# Mutational analysis of a minibinder against a bacterial HMA domain-containing protein

The target was a bacterial HMA domain-containing protein.

Target sequence: MNDTLKFKTNIKCSSCVAKVTPFLDAEEGIKQWQVDTTTADKILTVETNGMTESEIKEAVEKLGFKIESV

Starting binder sequence: MKKLDEVIEELKNLPNGRAEFEEDGLVFELVTERMVRDGKDVYLAVVFYYEGNRIVDNVSTDERDSHKEALKEAKKLAKKLIKKEKALQ

A model of the two together, with the target as the first chain:
């Protein structure tokens, strides 16, 4: 079962997205992800394949970004 | 390696630019970006703190109406980040 999780982040710009991309693309527990930098909230949307909300938050924080559950 | 004031001057006319700087042996990167929001140009800047090749922390400005405003805010945020990371050493 695919869960779609949304997070508010500080991934604010295309350079920020480029810095997280290789790591998020490498996560086997993430089926698909995207960041909407066109709105103020900078929502990261994750389609999980086994990764929990806590694990996603830890992975993003390990890359130096802030993340919180919506 | 350049200092914060030098990279601020370097980037003052580069709304899509980047430059590394160091303070007290700590390595940072200042990135500027011009974006479009609702049909208008907006400007922001991000300061990254590195340990080796890894980003450890970052701070970003709000989206501002001009590059100058974003860079002014970025300088203030960079000083705070430097102080924070230095205290954590």
């Amino acid at each position: 079962m695919n869960d779609t999780l949304k997070f508010k982040t500080n991934i604010k710009c295309s350079s920020c997205v480029a810095k997280v991309t290789p790591f998020l693309d490498a996560e086997e527990g993430i089926k698909q992800w995207q960041v909407d930098t066109t709105t103020a909230d900078k929502i990261l949307t994750v389609e999980t394949n086994g990764m929990t909300e806590s694990e996603i938050k830890e992975a993003v924080e390990k890359l130096g970004f802030k993340i919180e559950s919506v | 390696m350049k200092k914060l004031d030098e990279v601020i001057e370097e980037l003052k006319n580069l709304p899509n630019g980047r430059a590394e700087f160091e303070e007290d042996g700590l390595v940072f990167e200042l990135v500027t970006e011009r974006m479009v929001r609702d049909g208008k140009d907006v400007y922001l800047a991000v300061v990254f703190y590195y340990e080796g090749n890894r980003i450890v922390d970052n701070v970003s400005t709000d989206e501002r109406d001009s590059h100058k405003e974003a860079l002014k805010e970025a300088k203030k945020l960079a000083k705070k980040l430097i102080k924070k990371e230095k205290a954590l050493q």

All structures and binding effects described here were inferred by computation, and none was measured.

## 1. Glu29Arg

Binder Glu29, on strand 2, formed a salt bridge with target Lys19 and was mutated to arginine. The design ranked lower than the starting binder, which remained the current lead. The complex could not be modelled reliably, but reversing the charge probably turned an attraction to Lys19 into a repulsion.

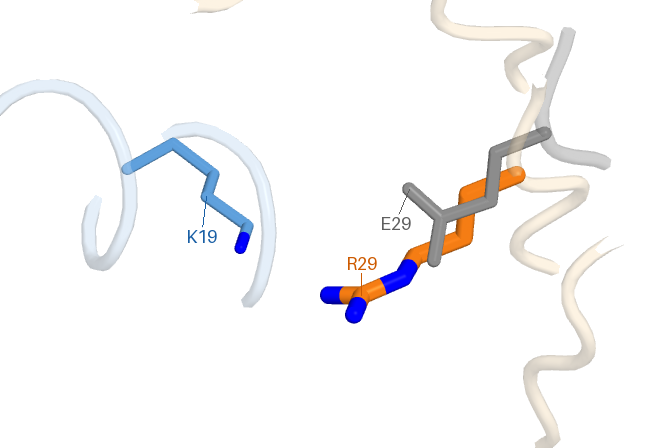
Glu29Arg beside target Lys19, with the old side chain in gray, the new one in orange and the target in blue. Each close-up shows one of several predicted models, with close polar atoms joined by dashes; the text follows the consensus of the predictions, so the two can differ.

## 2. Asp57Asn and Glu63Arg

Asp57Asn altered a strand 4 residue that only grazed target Gly64 and Lys66, while Glu63Arg replaced a loop residue salt-bridged to target Lys42. The pair was predicted to be deleterious. No dependable binding mode emerged. Placing a positive charge near Lys42 seemed the likelier cause, although the mutations were not separated.

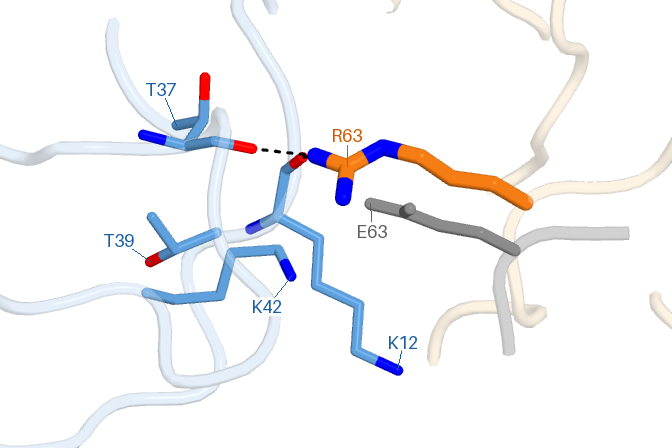
Glu63Arg with target Lys12, Thr37, Thr39 and Lys42.

## 3. Glu29Tyr and Phe48Val

This design combined Glu29Tyr, at the salt bridge to target Lys19, with Phe48Val on strand 3, where the ring had rested against target Lys19 and Phe65. By the model, it was less likely to bind than the current lead. Its placement on the target was uncertain. Lys19 may have lost both a partner for its charged tip and a surface for its aliphatic stem.

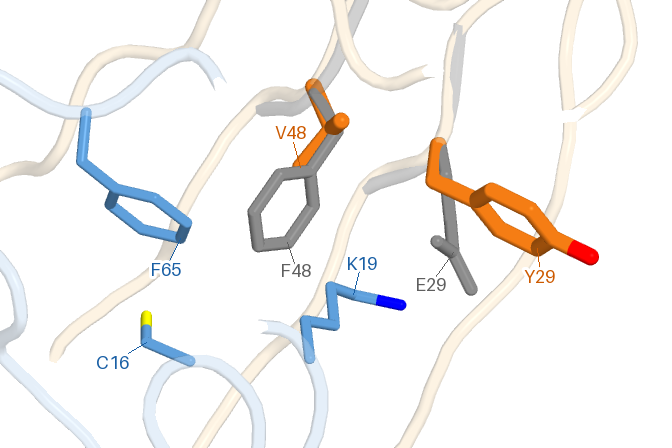
Glu29Tyr and Phe48Val laid onto the earlier design's pose, with target Cys16, Lys19 and Phe65.

## 4. Leu44Phe and Asp57Ser

Leu44Phe enlarged a strand 3 side chain that lay against target Lys12 and Cys13, and Asp57Ser changed the peripheral residue near target Gly64 and Lys66. The predicted effect was negative. New contacts could not be assigned with confidence. The ring may have crowded the target loop, or removing an acid may have weakened attraction to this lysine-rich surface.

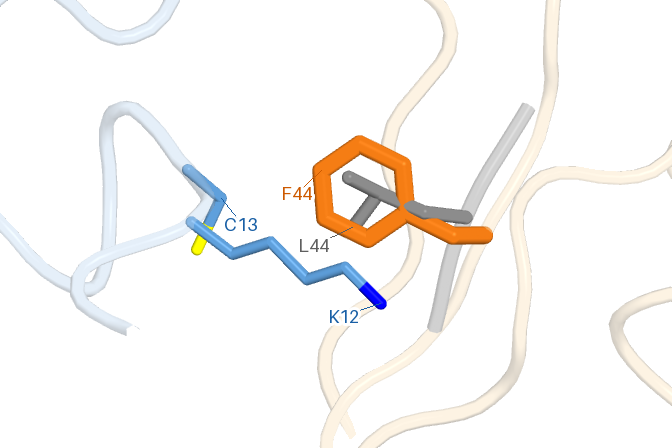
Leu44Phe beside target Lys12 and Cys13.

## 5. Arg37Ser and Leu44Val

Arg37Ser, on strand 2, was paired with Leu44Val. The arginine had hydrogen-bonded to the backbone of target Thr38 and Thr39 and leaned on Thr39, with its charge close to target Lys42. The leucine had contacted target Lys12 and Cys13. The design ranked far higher and became the current lead.

Binder Ser37 now hydrogen-bonded to Lys42, and Val44 kept the Cys13 contact. Binder Asp38 gained a backbone-to-backbone hydrogen bond with Thr38, contact with Thr39 and a hydrogen bond to the backbone of target Ala40. The smaller residues plausibly relieved charge repulsion and let the binder loop settle against the target, but neither could be credited alone.

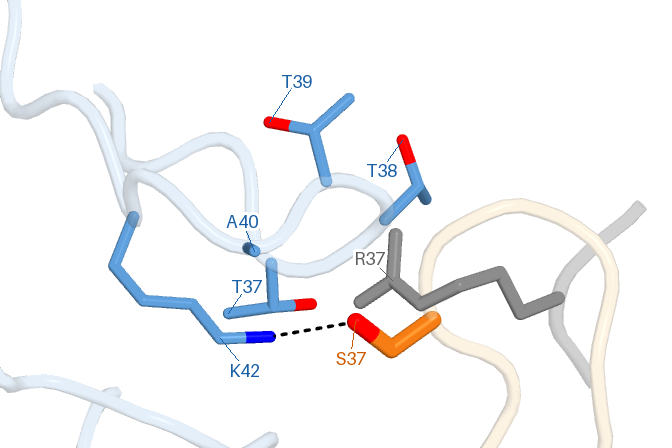
Arg37Ser with target Thr37, Thr38, Thr39, Ala40 and Lys42.

## 6. Glu29Lys

Glu29Lys put a lysine in place of the acid paired with target Lys19. This design was expected to be a much weaker binder than the current lead and was dropped. Although it yielded no trustworthy structure, it fitted the arginine and tyrosine designs: each removed the negative charge at position 29, suggesting that the salt bridge mattered.

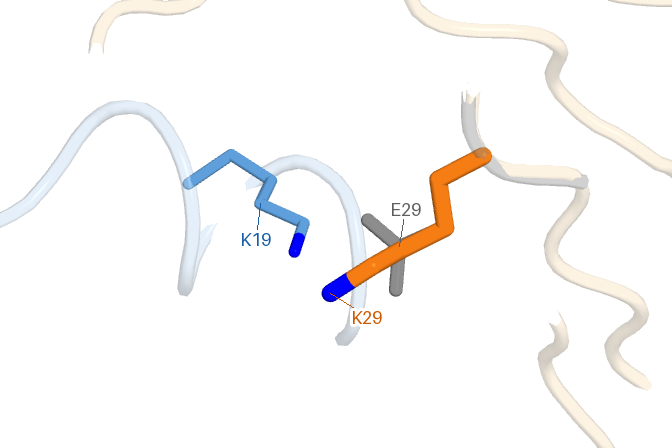
Glu29Lys laid onto the earlier design's pose, beside target Lys19.

## 7. Ile55Val and Glu63Gln

Ile55Val trimmed a strand 4 residue in contact with target Lys19, and Glu63Gln neutralized the partner of target Lys42. Together they were predicted to be strongly deleterious.

Val55 still reached Lys19, but Gln63 made no lasting contact. Binder Ser37 also lost its hydrogen bond to Lys42, while binder Met35 and Asp38 lost their packing against target Lys12 and Thr39, respectively. The salt bridge may have held this side of the interface together, though a cost from the valine could not be excluded.

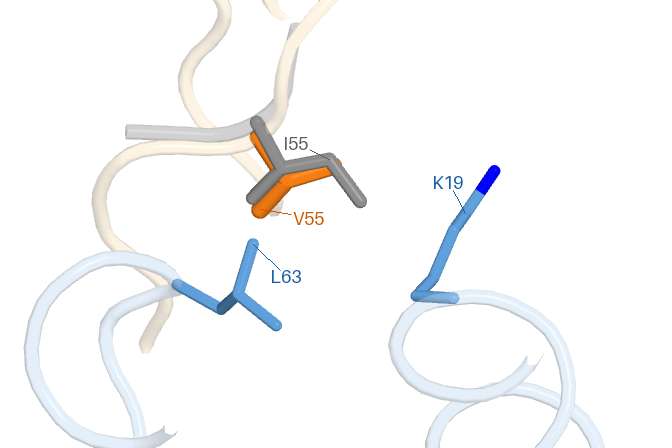
Ile55Val with target Lys19 and Leu63.

## 8. Glu33Asp

Binder Glu33, on strand 2, lay against target Cys13 and Ser14 and hydrogen-bonded to the backbones and side chains of target Ser14 and Ser15. Shortening it to aspartate had a large negative predicted effect.

Asp33 kept the Cys13 contact and the bonds to Ser14 but no longer reached Ser15. Binder Asp38 and Val44 also lost contacts, while binder Phe48 and Ser60 gained some. Since the charge was unchanged, glutamate's length was probably needed to engage both serines at the start of the target helix.

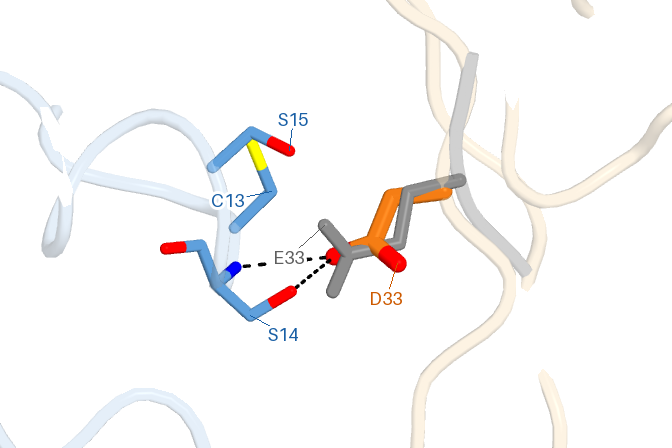
Glu33Asp with target Cys13, Ser14 and Ser15.

## 9. Met35Trp and Asn58Tyr

Met35Trp replaced a strand 2 residue touching target Lys12, Cys13 and Thr37. Asn58Tyr replaced a strand 4 residue that hydrogen-bonded to the backbone of target Leu63 and Gly64 and rested against target Phe65. The design ranked far lower than the current lead, and its binding geometry was unresolved. Loss of the asparagine's hydrogen bonds or crowding by either large ring could have been responsible.

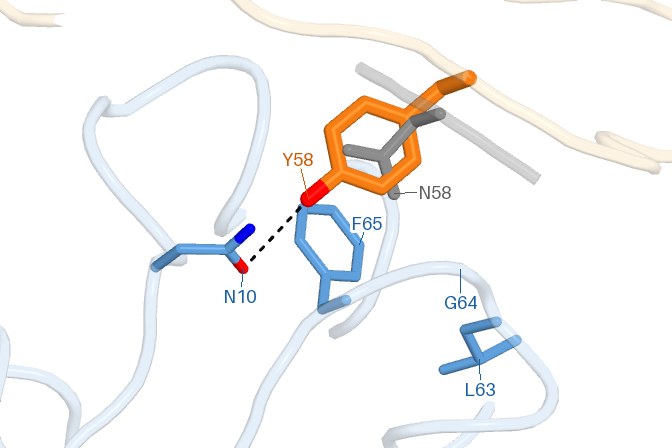
Asn58Tyr with target Asn10, Leu63, Gly64 and Phe65.

## 10. Ile55Leu

Binder Ile55, which lay against target Lys19, was exchanged for its isomer leucine. The mutation was predicted to be beneficial and was carried into the current lead. Leu55 touched the same lysine, so the contacts did not explain the gain. Its different branching may have fitted the aliphatic stem of Lys19 better.

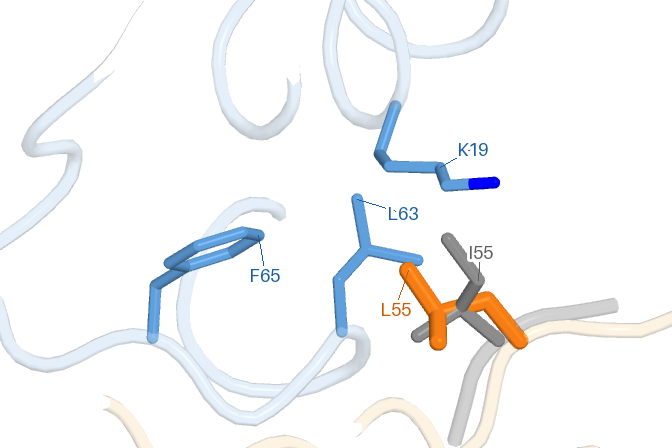
Ile55Leu with target Lys19, Leu63 and Phe65.

## 11. Val27Leu

Val27Leu enlarged a strand 2 residue that had no persistent contact with the target. It was predicted to be neutral and was not retained. Leu27 likewise stayed clear of the target, which probably explained the lack of effect.

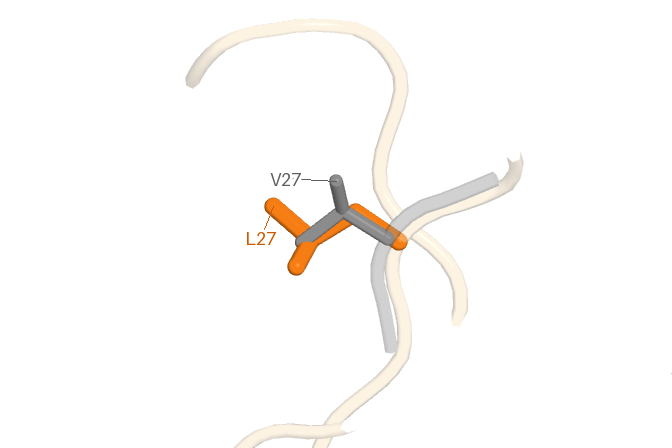
Val27Leu, with no target residue close enough to be drawn.

## 12. Leu55Glu and Thr61Asp

Leu55Glu placed an acid at a nonpolar contact with target Lys19, and Thr61Asp placed another at a loop position that brushed target Lys12. By the model, the design was much less likely to bind.

Glu55 only skimmed target Lys19, Leu63 and Phe65, and Asp61 bonded to Lys12 through its own backbone, so neither formed a salt bridge. Binder Val44 and Ser60 gained contact with Lys12, but binder Glu33 lost a hydrogen bond to target Ser15, and binder Phe48 left target Cys16. Lost nonpolar packing at position 55 was a plausible cause, though it was not isolated.

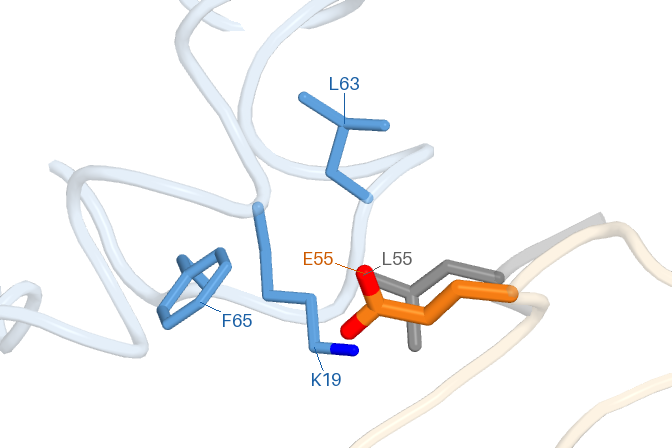
Leu55Glu with target Lys19, Leu63 and Phe65.

## 13. Val56Lys

Binder Val56, on strand 4, made only glancing contact with target Lys62, Leu63 and Gly64. With lysine in its place, the design ranked about level with the current lead, which was kept. Lys56 touched the same residues just as lightly, suggesting that its charge could point into solvent.

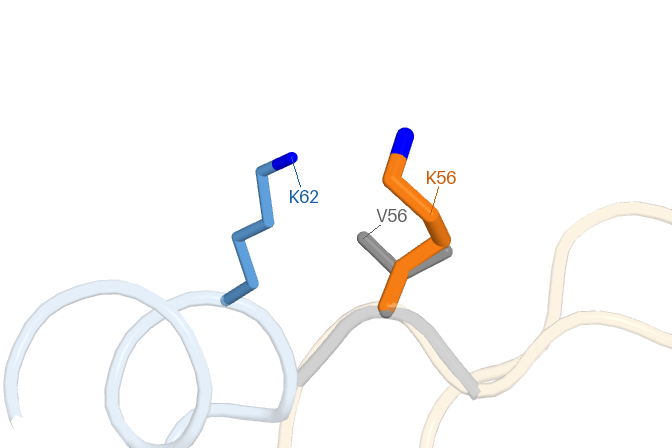
Val56Lys near target Lys62.

## 14. Met35Phe and Arg54Met

Met35Phe introduced a ring where methionine had contacted target Lys12, Cys13 and Thr37, and Arg54Met changed a strand 4 residue with no stable target contact. The design was expected to be a stronger binder and became the current lead.

Phe35 lay against Lys12 and Cys13 but not Thr37, and Met54 remained outside the interface. Binder Ser60 gained packing against Lys12, while binder Asp38 lost its bond to the backbone of target Ala40. The ring may have offered the target loop a firmer surface, or removing a positive charge may have suited the lysine-rich site. The two effects were not distinguished.

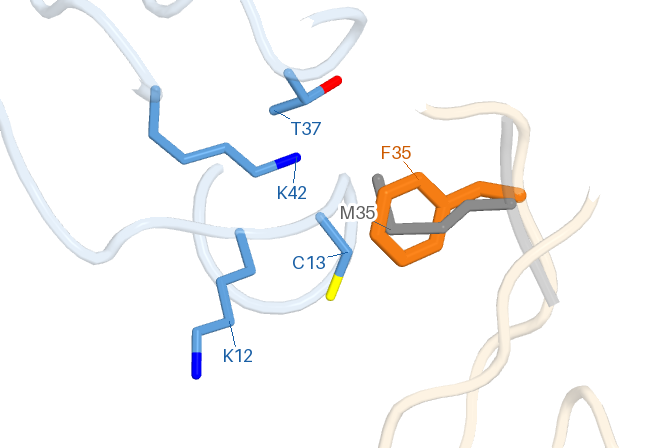
Met35Phe with target Lys12, Cys13, Thr37 and Lys42.

## 15. Asp38Asn and Phe48Gln

Asp38Asn altered a loop residue whose backbone hydrogen-bonded to that of target Thr38, and Phe48Gln replaced the ring against target Cys16 and Lys19. The predicted effect was strongly negative, and no reliable complex was obtained. Because asparagine could in principle keep a backbone bond, losing the aromatic surface seemed the likelier cause, although the lost charge may have contributed.

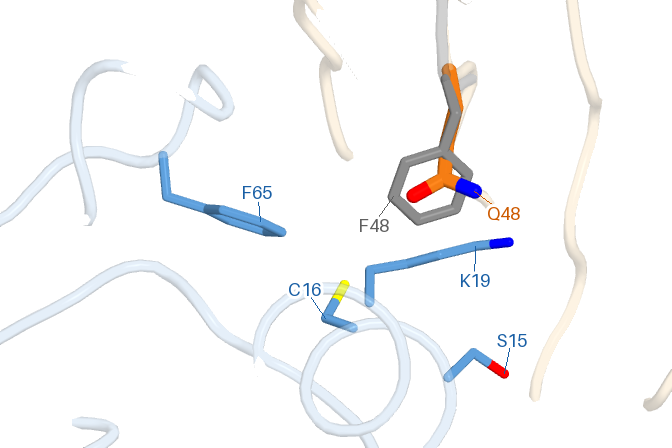
Phe48Gln laid onto the earlier design's pose, with target Ser15, Cys16, Lys19 and Phe65.

## 16. Arg18His and Glu63Arg

Arg18His changed a strand 1 residue whose positive charge sat near target Lys19, and Glu63Arg reversed the charge paired with target Lys42. The design ranked far lower and was not kept. The binder could not be placed with certainty. Any relief of repulsion near Lys19 was probably outweighed by the broken salt bridge, in line with the other designs lacking Glu63.

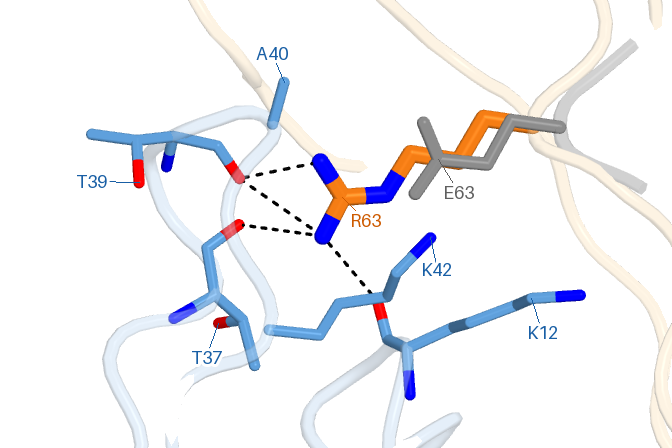
Glu63Arg with target Lys12, Thr37, Thr39, Ala40 and Lys42.

## Final design and target preferences

Design 14 was the best overall, carrying Met35Phe, Arg37Ser, Leu44Val, Arg54Met and Ile55Leu. It ranked far higher than the starting binder, and its interface was predicted with confidence.

Final binder sequence: MKKLDEVIEELKNLPNGRAEFEEDGLVFELVTERFVSDGKDVYVAVVFYYEGNMLVDNVSTDERDSHKEALKEAKKLAKKLIKKEKALQ

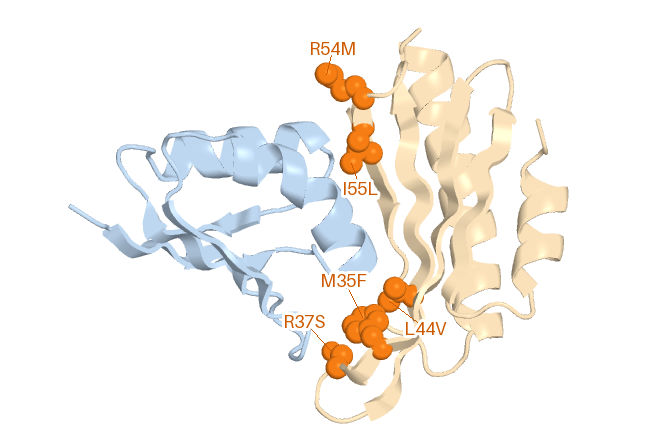
The final complex, with the target in pale blue, the binder in pale orange and the side chains that differ from the start as orange spheres.

The predictions favored glutamates at binder positions 29 and 63, paired with target Lys19 and Lys42, and another at 33, long enough to reach target Ser14 and Ser15. They also favored nonpolar contacts, with binder Phe48 against target Cys16 and Lys19, and leucine rather than isoleucine at 55.

Phenylalanine at 35 and valine at 44 against target Cys13, and serine at 37 beside target Lys42, were favored only within paired mutations, as was the noncontacting Met54. Binder Asn58 hydrogen-bonded to the target backbone, while binder Tyr50 and Ser60, neither of which was mutated, bonded to target Lys19 and Lys12, respectively. Positions 27 and 56 tolerated the substitutions tried.

The predictions argued against removing or reversing the charges at 29 and 63 and against shortening Glu33. Less directly, they disfavored small or polar residues at 48, an acid at 55, tryptophan at 35 and aromatic bulk at 44 or 58. Overall, they favored a binder that met the target's lysines with acids or hydrogen-bond partners at their tips and nonpolar side chains along their stems.